Researcher: The target is a putative resolvase from Photobacterium: MKIYIYARVSTKKQADRGLSIDAQVENAINMARMSHQREPDGVFIDMGVSGSVELAERPEGGQLFNIADDGDVIIAVKLDRLFRDTVDGLLTANELVLDRGVQIITGDFGELDIHSPMRKFLFTQALAMAEFERAKAVERTQDVKRKQSRSGAYCGGYVPIGKEVIEQDGKRMLVDDEDAEHMLQIMTDLRQIRGLSYRAIEHAMLEEHGYTVSYKTVERQLKARGIE

The starting nanobody is: QVQLVESGGGLVQAGGSLRLSCAASGSISRIILMGWYRQAPGKERELVAAITSGGSTNYADSVKGRFTISRDNAKNTVYLQMNSLKPEDTAVYYCNFYILTERGGRLTVNNYWGKGTPVTVSS

Modeller: Both the structures of the complexes and the binding outcomes drawn from them are computed predictions, not measurements.

Researcher: Numbering sequentially along each chain, the first round makes Ser53Asn and Ser56Thr in the binder's CDR2. Ser53 hydrogen-bonds to target Glu26, while Ser56 has no steady partner. What happens?

Modeller: The pair is predicted to diminish binding sharply, so the starting design remains the parent sequence. No reliable binding arrangement emerges. Disturbing the Glu26 contact may matter in this particular sequence, but the cause is unclear.

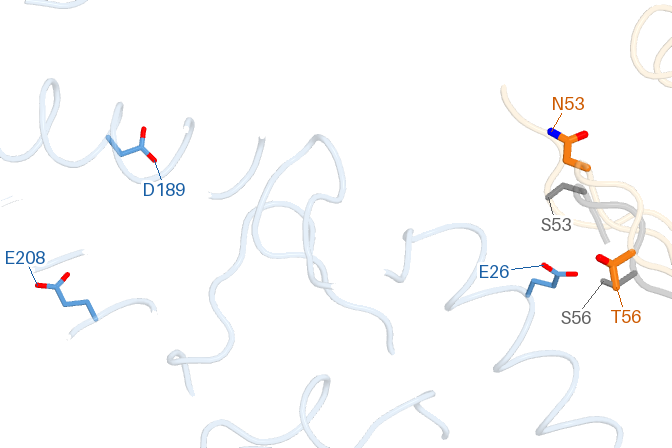
Ser53Asn and Ser56Thr with target Glu26, showing old side chains in gray, new ones in orange and target residues in blue. Each close-up shows one of several predicted models, with close polar atoms joined by dashes; the text counts only contacts that most of the models share.

Researcher: What about Leu33Ser in CDR1 with Gly54Tyr in CDR2? Leu33 rests against target Ile29, and Gly54 makes no lasting contact.

Modeller: This outperforms in silico and becomes the parent sequence. Binder Ser33 only grazes target Arg33, while Tyr54 lies against target Glu26. The ring may add useful surface here, though neither mutation is isolated.

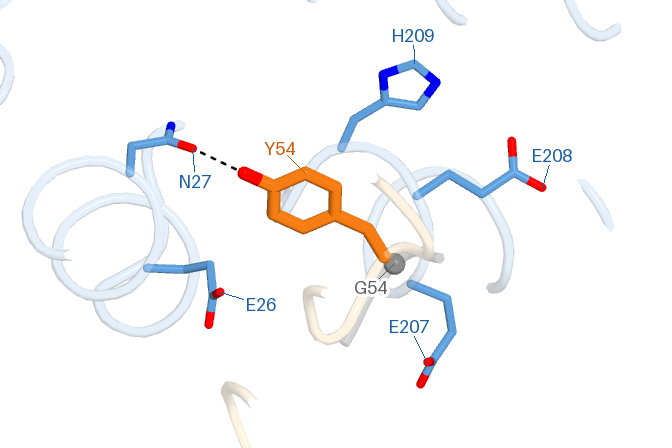
Gly54Tyr with target Glu26 and Asn27.

Researcher: Next is Asn96Glu in CDR3, where the asparagine lightly touches target Arg33 and Glu39.

Modeller: It underperforms badly in silico and is dropped. The complex has no dependable geometry, plausibly because the added negative charge repels target Glu39.

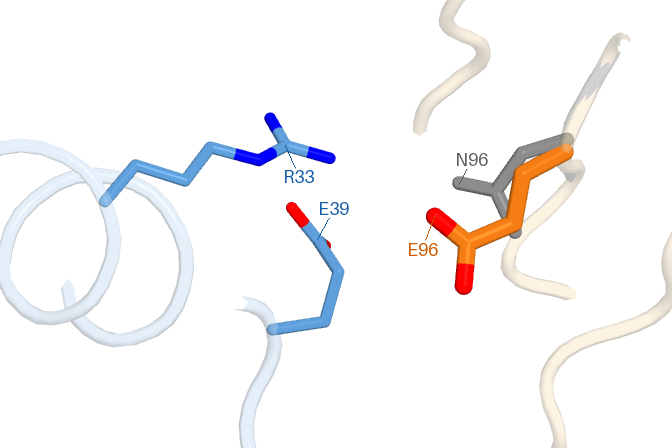
Asn96Glu with target Arg33 and Glu39.

Researcher: And Ser33Leu with Gly105Arg? Binder Ser33 skims target Arg33, and Gly105 in CDR3 just reaches target Met47.

Modeller: Predicted binding is about the same, so the parent sequence stays. Leu33 regains target Ile29, while Arg105 finds no steady partner. Binder Ile32 also picks up target Glu26, and Tyr54 target Ala23, but the extra packing brings no evident benefit.

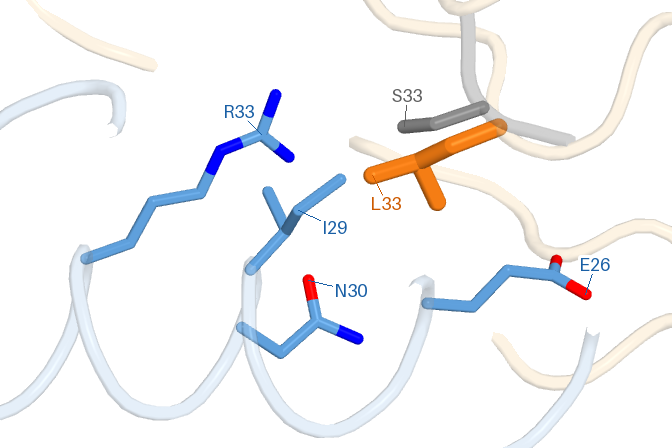
Ser33Leu with target Ile29 and Arg33.

Researcher: Ile32Val shortens a CDR1 side chain that sits against target Asp22 and Val25. How does it fare?

Modeller: It comes out roughly level in silico and is not kept. Val32 holds Asp22 but loses Val25, suggesting that this small hydrophobic contact is dispensable.

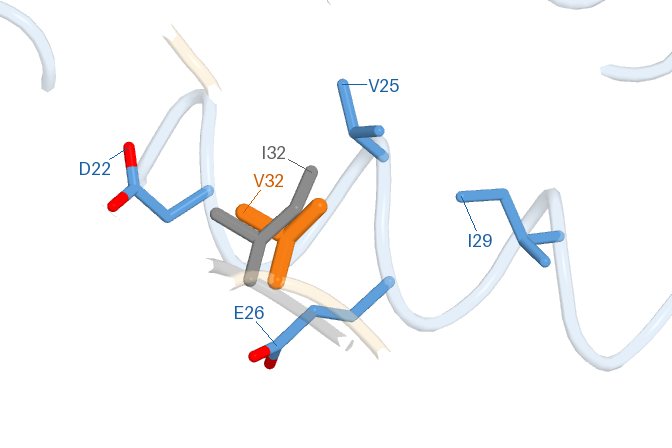
Ile32Val with target Asp22 and Val25.

Researcher: Also in CDR1 is Arg30Leu. The arginine hydrogen-bonds to target Gln14 and lies against target Asp22, forming a salt bridge.

Modeller: That is predicted to diminish binding greatly, so Arg30 stays. The variant cannot be placed with confidence. Leucine offers neither a charge nor side-chain hydrogen bonds, so it probably removes a polar anchor.

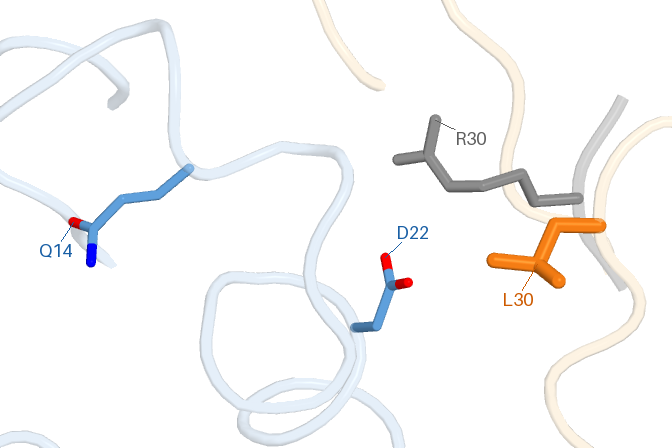
Arg30Leu with target Gln14 and Asp22.

Researcher: What of Tyr98Ser and Val109Ala in CDR3? Tyr98 touches target Ile29, Glu39 and Pro40 and hydrogen-bonds to Glu39. Val109 covers target Val25 and Val43.

Modeller: Together they underperform by a wide margin in silico, and both are discarded. No convincing complex results. Serine may be too short to reach Glu39, and alanine too small to cover the valines. Either or both could be responsible.

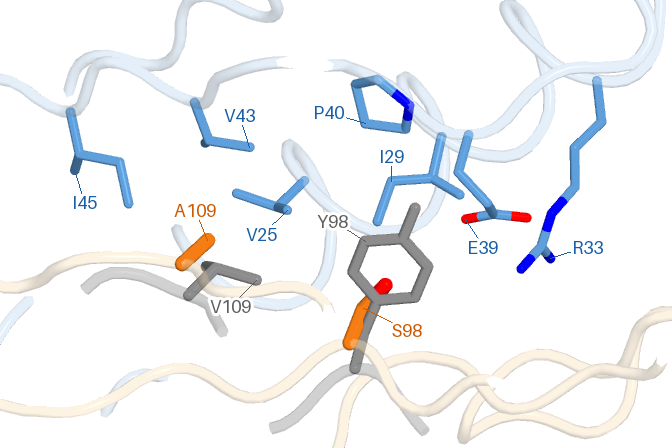
Tyr98Ser and Val109Ala with target Val25, Ile29, Glu39, Pro40 and Val43.

Researcher: The next round pairs Ile32Lys with Ser33Glu. Binder Ile32 contacts target Asp22 and Val25, and Ser33 brushes target Arg33.

Modeller: These are predicted to diminish binding severely, leaving the parent sequence unchanged. The charges look complementary to the nearby target residues, yet the binder's placement becomes uncertain. Partly burying them beside target Val25 and Ile29 may cost more than salt bridges could repay.

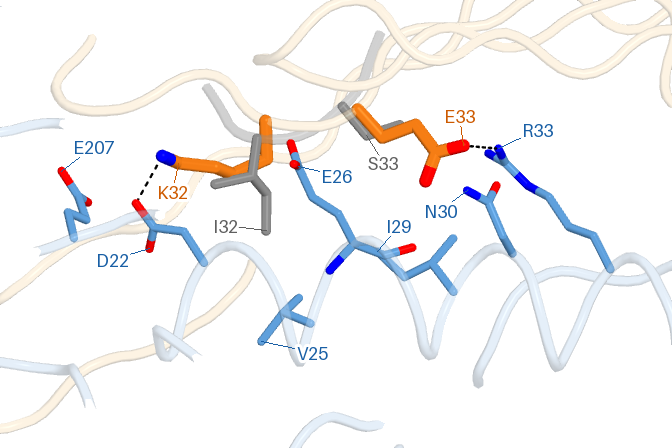
Ile32Lys and Ser33Glu with target Asp22, Val25, Ile29 and Arg33.

Researcher: How about Arg30Asn with Ala50Asn? Binder Arg30 engages target Gln14 and Asp22, while Ala50 in CDR2 sits against target Arg33.

Modeller: The variant underperforms heavily in silico and is set aside, with no trustworthy pose to inspect. Losing the salt bridge would fit the Arg30Leu result, although crowding at binder position 50 could contribute.

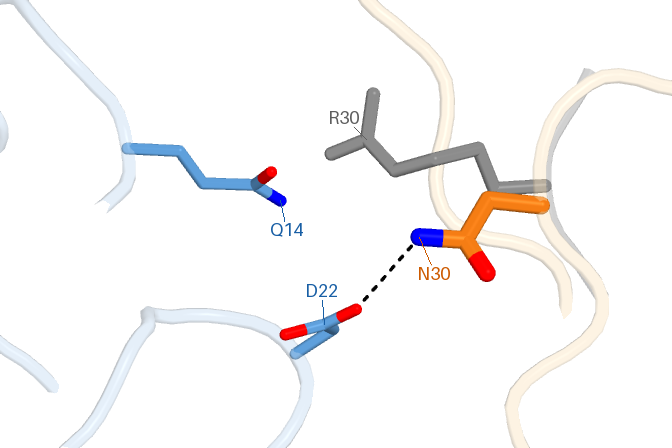
Arg30Asn with target Gln14 and Asp22.

Researcher: Now take Ser53Tyr and Tyr54Trp. In the parent sequence, Ser53 only grazes target Glu26, and Tyr54 leans on it.

Modeller: This pair is predicted to diminish binding steeply, and neither mutation is kept. No clear docking emerges. Two enlarged neighbours may be more than CDR2 can fit against the target helix.

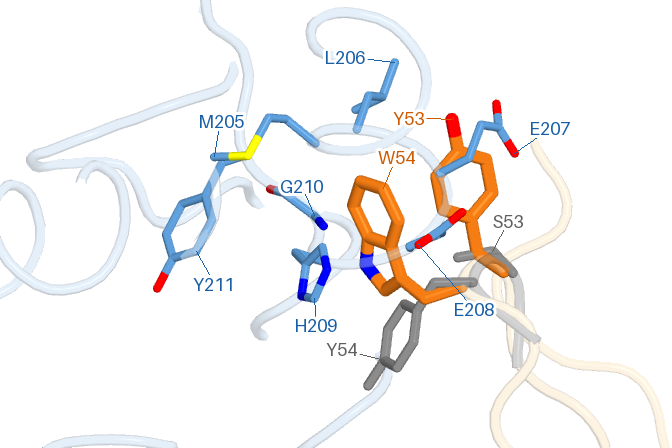
Ser53Tyr and Tyr54Trp with target Met205 through Tyr211.

Researcher: What does Asn111Leu do? This CDR3 asparagine makes only glancing contact with target Glu39.

Modeller: It is predicted to boost binding and joins the parent sequence. Leu111 settles against Glu39. Glutamate has nonpolar carbons behind its charged tip, and leucine probably covers them better than asparagine does.

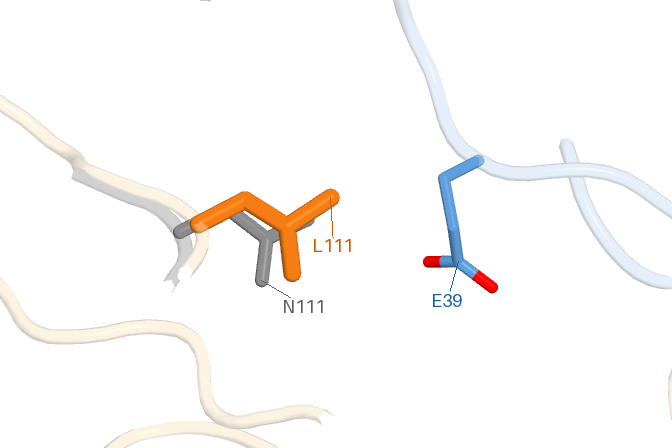
Asn111Leu with target Glu39.

Researcher: Then come Ser53Met and Leu107Ile. Ser53 now hydrogen-bonds to target Glu26 through backbone and side chain. Leu107 in CDR3 nestles among target Ile21, Ile45 and Met47.

Modeller: Little changes in silico, so neither is adopted. Ile107 covers the same hydrophobic patch. Met53 keeps the backbone bond and contacts target Asp22 and Glu26, while binder Tyr37 gains target Arg38 and Leu100 gains target Asp22. Added packing may offset the lost side-chain bond.

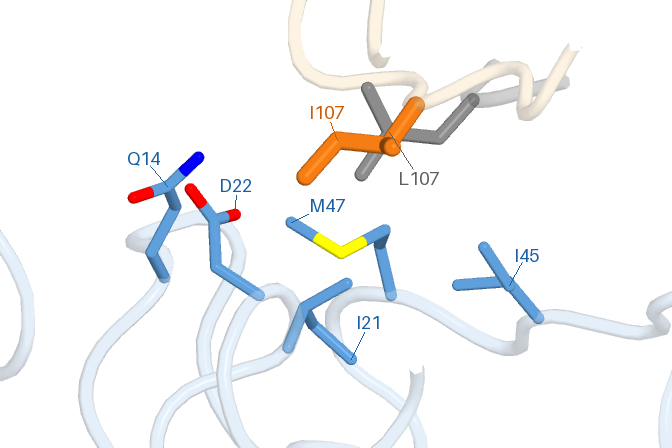
Leu107Ile with target Ile21, Ile45 and Met47.

Researcher: And Ile32Val with Tyr98Asn? Ile32 meets target Asp22 and Val25. Tyr98 spans target Ile29, Glu39 and Pro40, with a hydrogen bond to Glu39.

Modeller: The combination outperforms the parent sequence in silico and replaces it. Val32 touches target Asp22, Val25 and Glu26. Asn98 gives up Pro40 but retains Ile29 and the Glu39 bond. Binder Met34 gains a backbone hydrogen bond to target Arg33, Leu47 reaches target Gln37 and Thr52 reaches target Asn30, while Val109 loses target Val25.

Smaller side chains may let the surfaces settle closer. Since Ile32Val alone is neutral in an earlier parent sequence, Tyr98Asn probably contributes, but the two may act together.

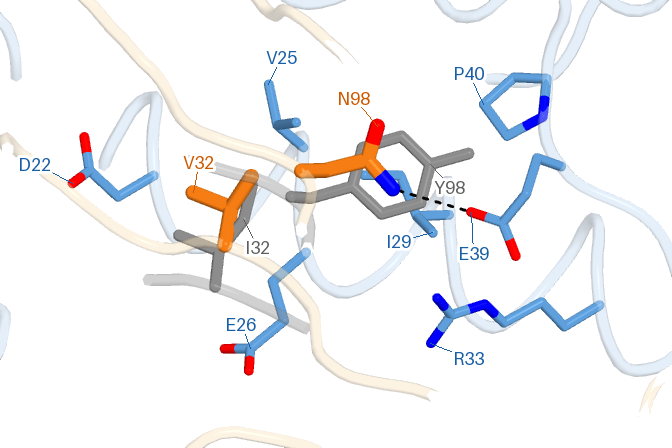
Ile32Val and Tyr98Asn with target Asp22, Val25, Glu26, Ile29 and Glu39.

Researcher: What about Tyr54Gly with Ser56Thr? Tyr54 now just skims target Glu26, and Ser56 has no stable contact.

Modeller: Predicted binding holds about steady, and the parent sequence stands. Gly54 makes a backbone hydrogen bond to Glu26, and Thr56 brushes target Asn30. These may balance the losses, as binder Val32, Met34 and Thr52 give up their contacts with target Val25, Arg33 and Asn30, respectively.

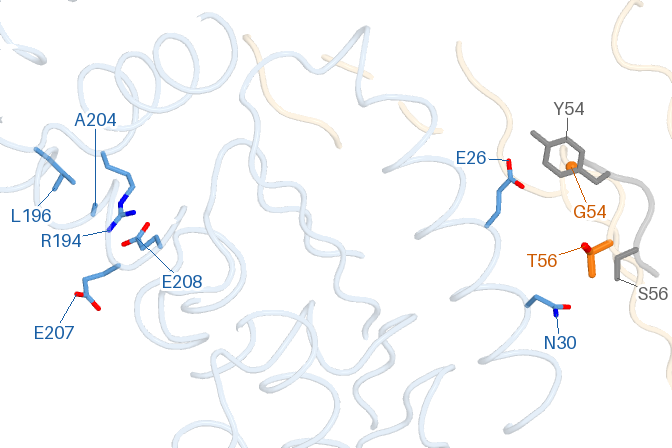
Tyr54Gly and Ser56Thr with target Glu26 and Asn30.

Researcher: And Ser53Asn with Tyr54Gly? Ser53 hydrogen-bonds to target Glu26, which Tyr54 touches faintly.

Modeller: The result is essentially a tie in silico, so neither is carried forward. Asn53 hardly reaches Glu26, but the Gly54 backbone bonds to it, perhaps compensating. Binder Val32 loses target Asp22 and Val25, and Met34 its bond to target Arg33. Each first-round mutation is thus tolerated in another setting, suggesting that their effects depend on context.

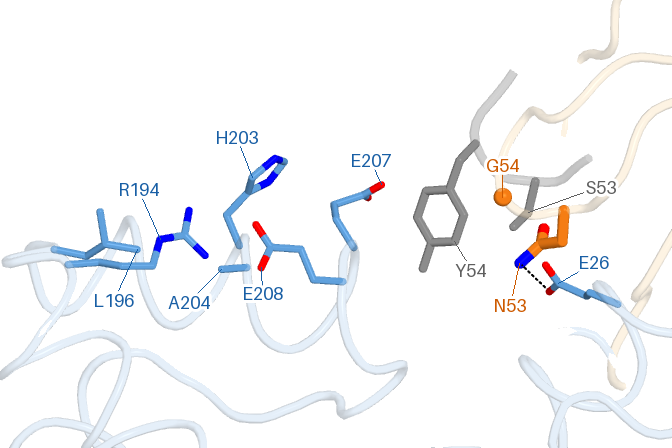
Ser53Asn and Tyr54Gly with target Glu26.

Researcher: Which design is best overall?

Modeller: The one carrying Ile32Val, Leu33Ser, Gly54Tyr, Tyr98Asn and Asn111Leu. It far outperforms the starting nanobody in silico, with a confidently predicted interface.

Its sequence is: QVQLVESGGGLVQAGGSLRLSCAASGSISRIVSMGWYRQAPGKERELVAAITSYGSTNYADSVKGRFTISRDNAKNTVYLQMNSLKPEDTAVYYCNFNILTERGGRLTVNLYWGKGTPVTVSS

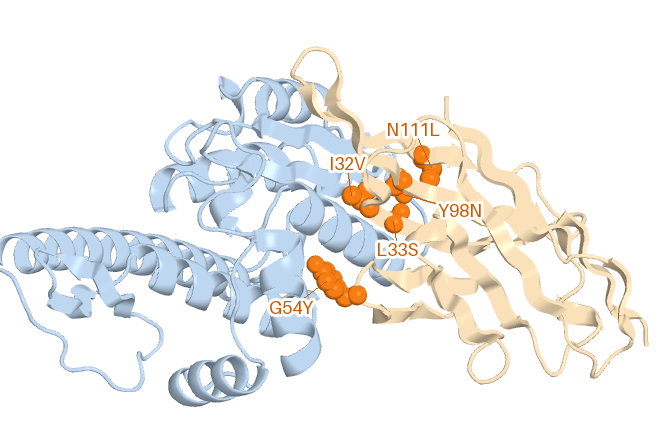
The whole final complex, with the target pale blue, the binder pale orange and side chains that differ from the start as orange spheres.

Researcher: What does this target want from a binder?

Modeller: The predictions favor polar anchors alongside compact hydrophobic contacts. Binder Arg30 pairs with target Asp22 and Gln14. Binder Arg106 forms a salt bridge with target Glu60, though no round tests it. Around target Arg33 and Glu39, the favored binder residues are neutral hydrogen bonders, namely Ser33, Tyr37, Asn96 and Asn98, with Leu111 adding nonpolar cover.

The target's patch of Ile21, Ile45 and Met47 accepts leucine or isoleucine at binder position 107, while Val109 covers target Val43. Target Glu26 suits a CDR2 backbone hydrogen bond from position 53 or 54.

The predictions argue against replacing binder Arg30 with a neutral residue or placing an acid at 96. With less certainty about the individual causes, they also disfavor charging 32 and 33 together, putting large aromatics at both 53 and 54, and trimming 98 and 109 to serine and alanine.